Target, a cyclophilin-like domain-containing protein from Turicimonas (possibly a single domain of it): MAAEIYLECDGKEYSVSLNDSQEAKEFLKQLPQELKFEDYGAFERIAYLTKKLAPVGPANGFTPLTGDLTYYAPWGNLAVFIKDFRPSTGLYSLGTLSPEALKSIKESGSRKIRFYSKD

Starting nanobody: EVQLVESGGGLVQPGGSLTLSCAASGFTVSSYDMAWYRQAPGKKRELVAGIRYSGYTIYDDSVKGRFTISRDNAKNSVYLQMNSLRAEDTAVYYCARPDPYDADGENNVWGQGTLVTVSS

Predicted complex (target, then binder):
Amino acid sequence: MAAEIYLECDGKEYSVSLNDSQEAKEFLKQLPQELKFEDYGAFERIAYLTKKLAPVGPANGFTPLTGDLTYYAPWGNLAVFIKDFRPSTGLYSLGTLSPEALKSIKESGSRKIRFYSKD
Amino acid sequence: EVQLVESGGGLVQPGGSLTLSCAASGFTVSSYDMAWYRQAPGKKRELVAGIRYSGYTIYDDSVKGRFTISRDNAKNSVYLQMNSLRAEDTAVYYCARPDPYDADGENNVWGQGTLVTVSS
Repeated sequence: MAAEIYLECDGKEYSVSLNDSQEAKEFLKQLPQELKFEDYGAFERIAYLTKKLAPVGPANGFTPLTGDLTYYAPWGNLAVFIKDFRPSTGLYSLGTLSPEALKSIKESGSRKIRFYSKD
Repeated sequence: EVQLVESGGGLVQPGGSLTLSCAASGFTVSSYDMAWYRQAPGKKRELVAGIRYSGYTIYDDSVKGRFTISRDNAKNSVYLQMNSLRAEDTAVYYCARPDPYDADGENNVWGQGTLVTVSS
């Protein structure tokens, strides 16, 4: 069952659609969580979770698209893709961000994003 | 040609210390994520410690507080300081440049490995 959660960036709130994956459910259980994101290459912003997601599904990989919210299991980080990227193993899709949420994240000077659920 | 050469392995008593070194050539370590893995007999190769090109470090829970990964960009080298060694730390240790697109490690750059034996 897909879930809707929220993120706050620079005082603005955006909804985030999580998928039905095992890893998305584990992410939901850790909320609320405030994270500071940093650049990683030209294609993504990353932040480290306080606690690694466990359990996660098989490490099948997928092809990230702009706006994907993902988890890279080997290093325990979230990755938000700001550009489309090539197929990658060890990445898990958690859900997607709206274009407006993504723009806010890209323009943020603080780089602080708070994820939370309303239920 | 891209190469990683490990050194510093050996036989040590429990509670002892060793420093592993990894000299890199053919690329600049400060531009890549670097990591140490280990493989004990009959087990899968597992991540022990990693350092992002940004300097952020990660550790497997079994080694936190005992092992420290570091790098020296001027010497183009990565180190693993291993303290308070235990019998279960016995393994071949590998330096790697992880391929961020291949978590299975098939496309990592690997060193040849250095054996660490911890025995009383």

The target site combines strand residues, including E44, Y48, Y72 and N77, with helical W75 and loop residues Y40 and F85 to L91. Numbering is sequential along each chain, and residues belong to the binder unless assigned to the target. All structures and binding effects are computed rather than measured, and may be mistaken. Each round mutates the template, the best design so far.

## Round 1

R52S replaces a CDR2 arginine that contacts target W75 and hydrogen-bonds to target Y40, Y48 and N77. Y101R replaces a CDR3 tyrosine lying against target F85. Predicted binding is greatly reduced. No reliable complex emerges, and either mutation could be responsible.

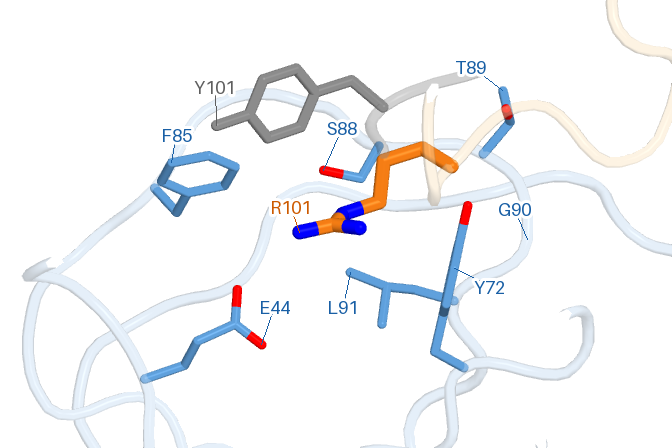
Y101R overlaid on the template's pose, with the old side chain gray, the new one orange and target residues, including Y72 and F85, blue. Only one of the repeated predictions is pictured each time, with dashes for its possible hydrogen bonds; the description keeps to bonds found in a majority of the models.

## Round 2

I51L alters a residue grazing target W75, while D102E and D104Y alter two grazing target T89. Predicted binding is essentially unchanged, and the template stays. E102 hydrogen-bonds to target T89, and Y104 reaches target A59 and T89, but these added contacts bring no evident benefit.

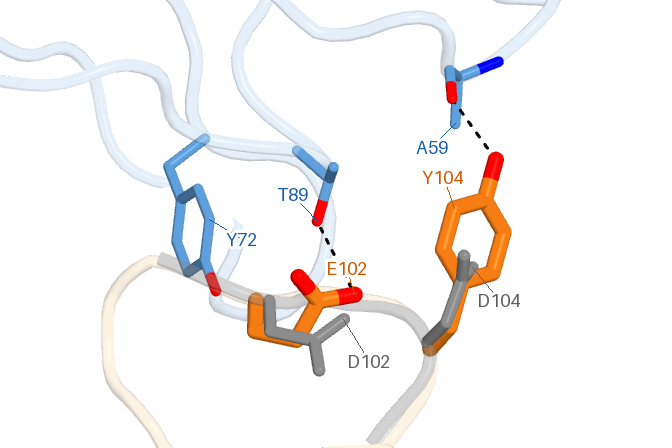
D104Y and D102E with target A59, Y72 and T89.

## Round 3

S30G changes a CDR1 residue without lasting target contact, and D99E lengthens a CDR3 side chain that brushes target Y72. Computed binding goes up, and both are carried forward. E99 forms a salt bridge with target R86, the P100 backbone switches its hydrogen bond from target Y72 to R86, and Y101 gains contact with target Y72 and F81. Glutamate's longer reach plausibly helps, although its effect is not isolated.

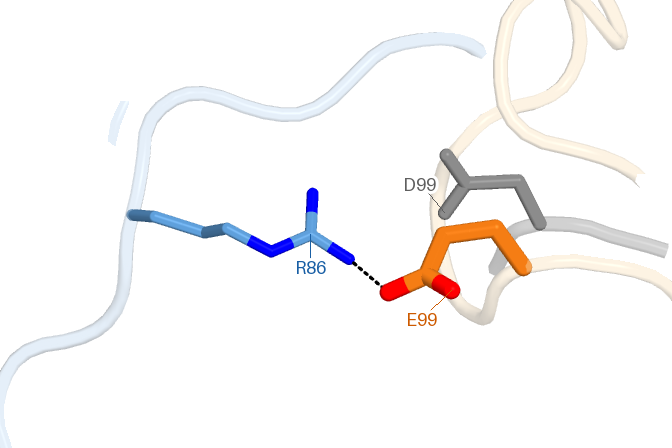
D99E with target R86.

## Round 4

R52A removes the side chain bonding to target Y40, Y48 and N77, and A103D adds charge where the backbone bonds to target T89. The variant is predicted to bind much worse. It cannot be placed reliably, perhaps because alanine offers none of arginine's side-chain hydrogen bonds.

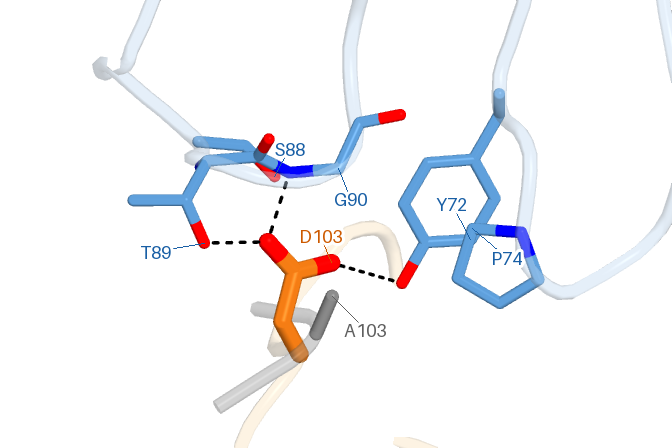
A103D near target S88, T89 and G90.

## Round 5

M34I changes a residue in marginal contact with target W75. Y101I removes a ring that now hydrogen-bonds to target E44 and nestles among target Y72, A79, F81, F85 and L91. The predicted effect is strongly negative. No dependable structure results, but a short, branched side chain probably fills this largely nonpolar pocket poorly.

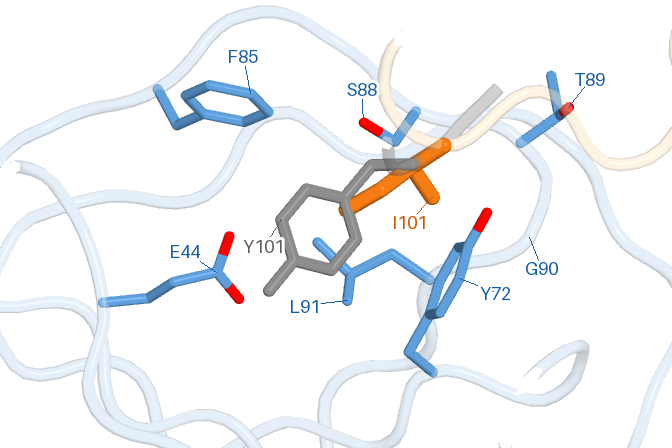
Y101I with target E44, Y72, F85 and L91.

## Round 6

P98D replaces a proline grazing target W75, and D102I replaces an aspartate whose backbone bonds to target Y72. Predicted binding is improved, and both enter the template. D98 hydrogen-bonds to target W75, while I102 keeps the backbone bond and rests against target R86. The Y101 backbone also gains a bond to target G90. An acceptor for the indole NH and nonpolar contact along the arginine could each contribute.

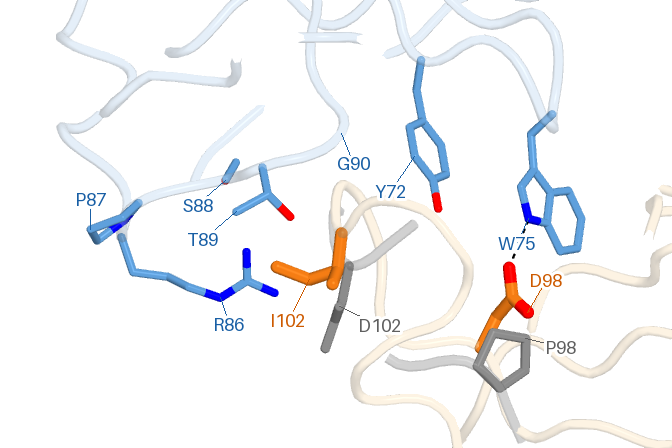
D102I and P98D with target Y72, W75 and R86.

## Round 7

R52M removes the guanidinium group bonding to target Y40, Y48 and N77, and A103S adds a hydroxyl to a residue touching target T89. Computed binding goes down sharply. The binding mode is uncertain, though methionine's length seems a poor substitute for arginine's polar tip.

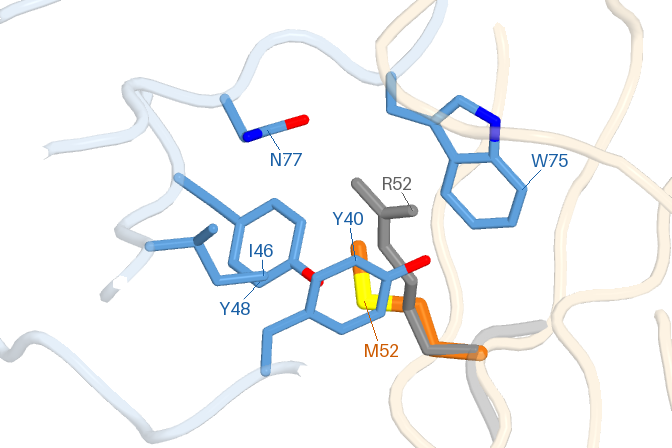
R52M overlaid on the template's pose, with target Y40, Y48, W75 and N77.

## Round 8

R52P replaces the same arginine, and Y56R replaces a CDR2 ring resting on target Y48. This pair is predicted to bind far worse. No convincing complex is found; lost hydrogen bonds, lost ring contact or a distorted loop could all be involved.

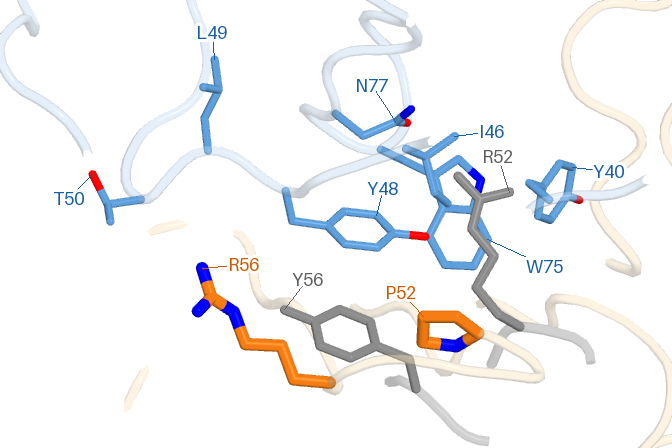
R52P and Y56R with target Y40, Y48, W75 and N77.

## Round 9

R52Y puts a ring in the arginine's place beside target Y40 and W75. Y53T shortens a neighbor that contacts target Y40 and bonds to the target G41 backbone. Predicted binding is severely reduced. Y52 touches target Y40, I46, Y48 and W75 but hydrogen-bonds only to target N77, and T53 scarcely reaches target Y40. Extra ring contact apparently cannot offset these losses.

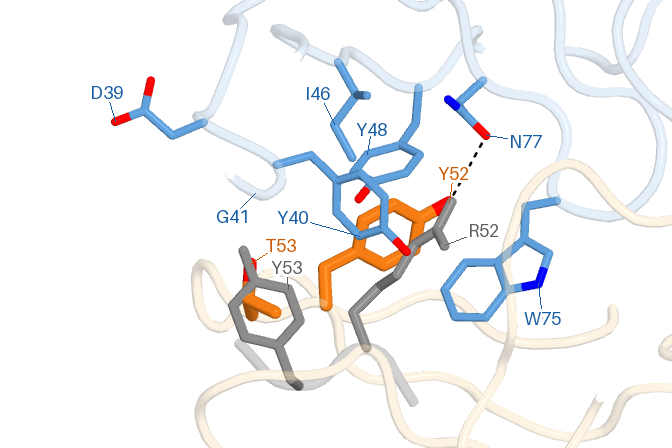
R52Y and Y53T with target Y40, G41, Y48 and N77.

## Round 10

G50L adds bulk near target W75, Y53R replaces the ring against target Y40, and Y101P removes the pocket tyrosine, whose backbone bonds to target T89 and G90. The predicted effect is large and negative. The geometry is unresolved, but proline lacks both an aromatic ring and a backbone NH, making it a likely contributor.

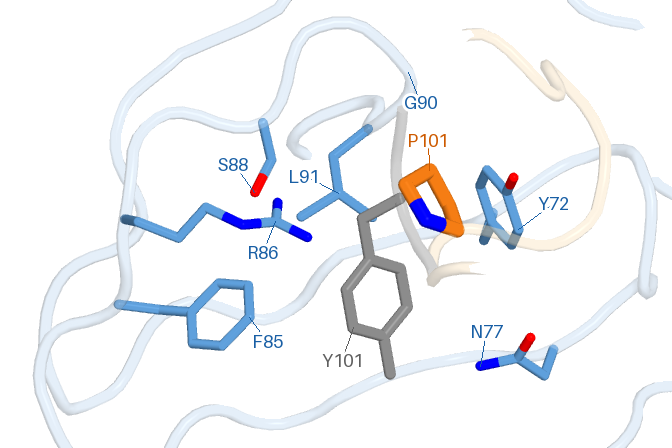
Y101P overlaid on the template's pose, with target Y72, F85, G90 and L91.

## Round 11

Y56M replaces the ring on target Y48, and P100D replaces a proline whose backbone bonds to target R86. Computed binding drops steeply. There is no trustworthy complex to explain why, although losing proline may loosen CDR3.

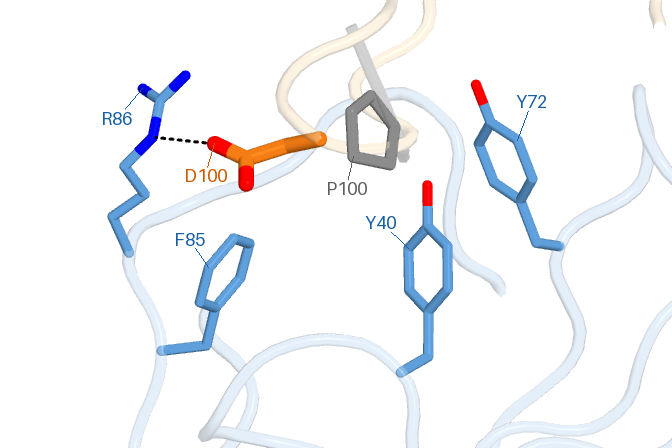
P100D with target Y40, Y72, F85 and R86.

## Round 12

Y32H and N107G change residues without persistent target contacts, while Y53P removes the tyrosine engaging target Y40 and G41. The variant is predicted to bind better and becomes the template. P53 only skims target Y40, and R52 loses its hydrogen bond to that residue. However, Y56 gains contact with target W75, and Y101 with target Y40. Proline may favor a better-fitting CDR2 shape, but the three mutations cannot be separated.

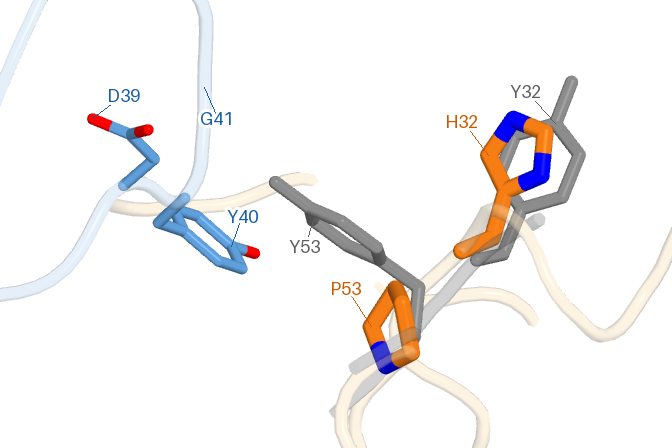
Y53P and Y32H with target D39, Y40 and G41.

## Round 13

P100M replaces the proline now touching target Y40, and Y101K replaces the pocket tyrosine bonded to target E44. Predicted binding is much reduced. No reliable arrangement is obtained. Lysine could in principle pair with target E44, but probably cannot fill the pocket as a ring does.

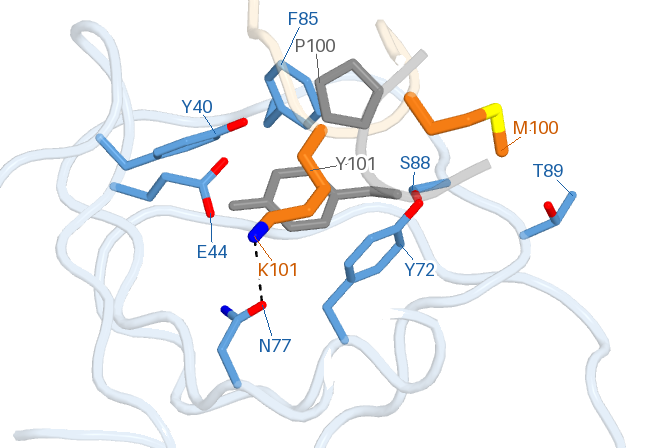
Y101K and P100M with target Y40, E44, Y72 and F85.

## Round 14

R52F replaces the arginine bonded to target Y48 and N77, and Y56R replaces the ring against target Y48 and W75. Computed binding goes down substantially. F52 contacts target I46, Y48 and W75 without hydrogen bonds, and R56 retains only target Y48. This again suggests that position 52 needs polar interactions.

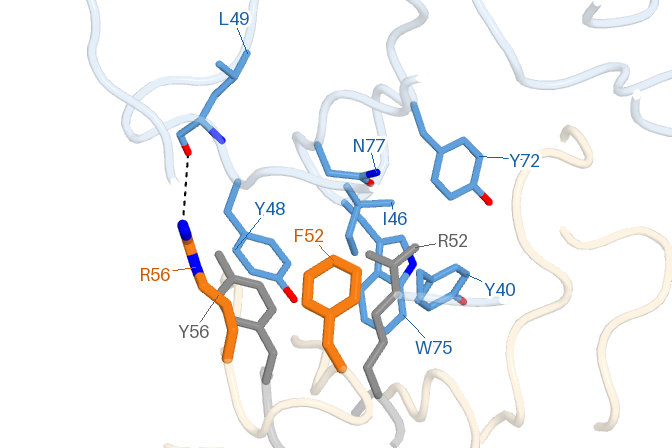
R52F and Y56R with target I46, Y48, W75 and N77.

## Round 15

I51V trims a residue grazing target W75, I58W enlarges one resting on it, and Y101F deletes the hydroxyl bonded to target E44. The design is predicted to bind much worse. F101 keeps the pocket's nonpolar contacts but loses that bond and its backbone bonds to target Y72 and T89. W58 adds a bond to the target P74 backbone. The missing hydroxyl is a plausible cause, though tryptophan's bulk may also matter.

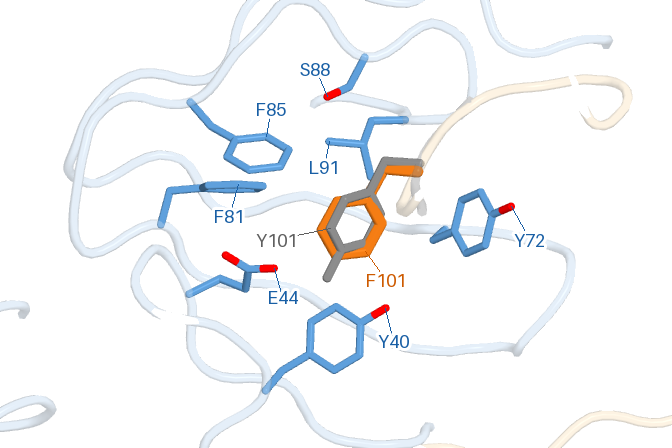
Y101F with target E44, Y72, F81 and F85.

## Round 16

R52Y replaces the arginine bonded to target Y48 and N77, this time alongside P100W, at the proline touching target Y40. The predicted effect is heavily negative. The binder cannot be positioned with confidence; lost polar contacts and crowding are both possible reasons.

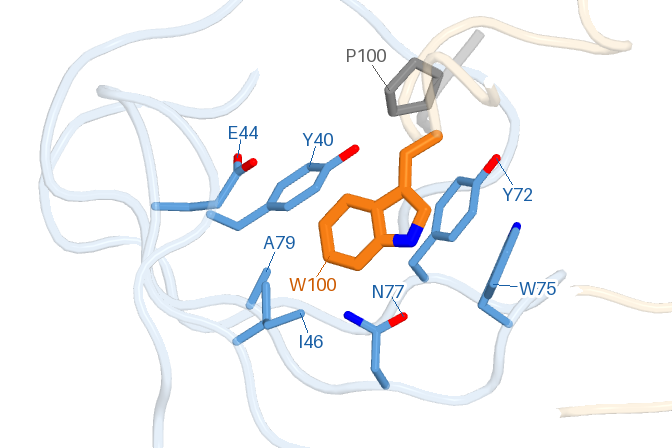
P100W with target Y40, Y72 and W75.

## Round 17

P100N replaces the same proline, and I102L shifts the branch point of a side chain against target R86 and S88. Predicted binding is reduced, so the template is retained. N100 hydrogen-bonds to target Y40 and L102 keeps both contacts, but Y101 loses touch with target Y40. The contacts do not clearly explain the decline, which may reflect a more flexible loop.

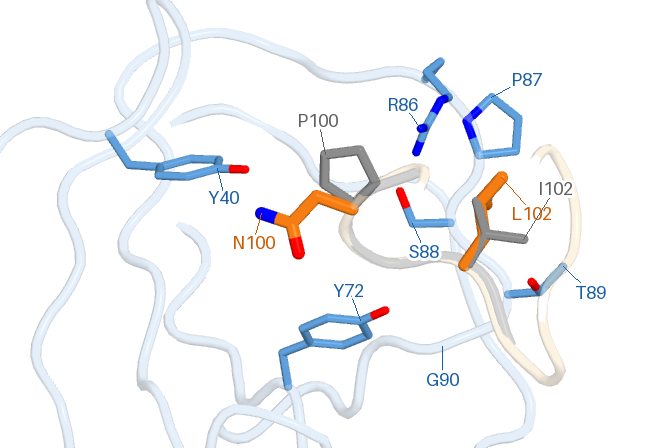
I102L and P100N with target Y40, Y72, R86 and S88.

## Final design

The best design is the template from round 12: EVQLVESGGGLVQPGGSLTLSCAASGFTVGSHDMAWYRQAPGKKRELVAGIRPSGYTIYDDSVKGRFTISRDNAKNSVYLQMNSLRAEDTAVYYCARDEPYIADGEGNVWGQGTLVTVSS

It carries S30G, Y32H, Y53P, P98D, D99E, D102I and N107G. Its interface is confidently modelled, and it is predicted to bind far better than the starting nanobody.

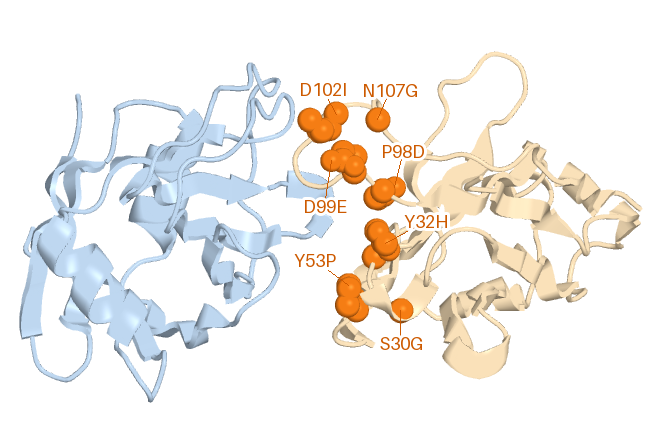
The final complex, with the target pale blue, the binder pale orange and side chains that differ from the start as orange spheres.

The predictions favor two anchors. R52 lies against target Y40 and W75 while hydrogen-bonding to target Y48 and N77. Y101 fills the aromatic-lined pocket, bonds to target E44 and pairs its backbone with target T89 and G90.

Around these, they favor D33 bonding to target Y40, aromatic Y56 and aliphatic I58 covering target W75, and a long acidic side chain at 99 reaching target R86. Rigid P100, nonpolar I102 and small A103 complete the contact with the target loop from R86 to T89.

Because mutations always come in groups, these assignments are inferences. Still, every variant replacing R52, Y56, P100 or Y101 is predicted to bind worse, so the predictions favor leaving those residues intact, even where a substitute adds contacts.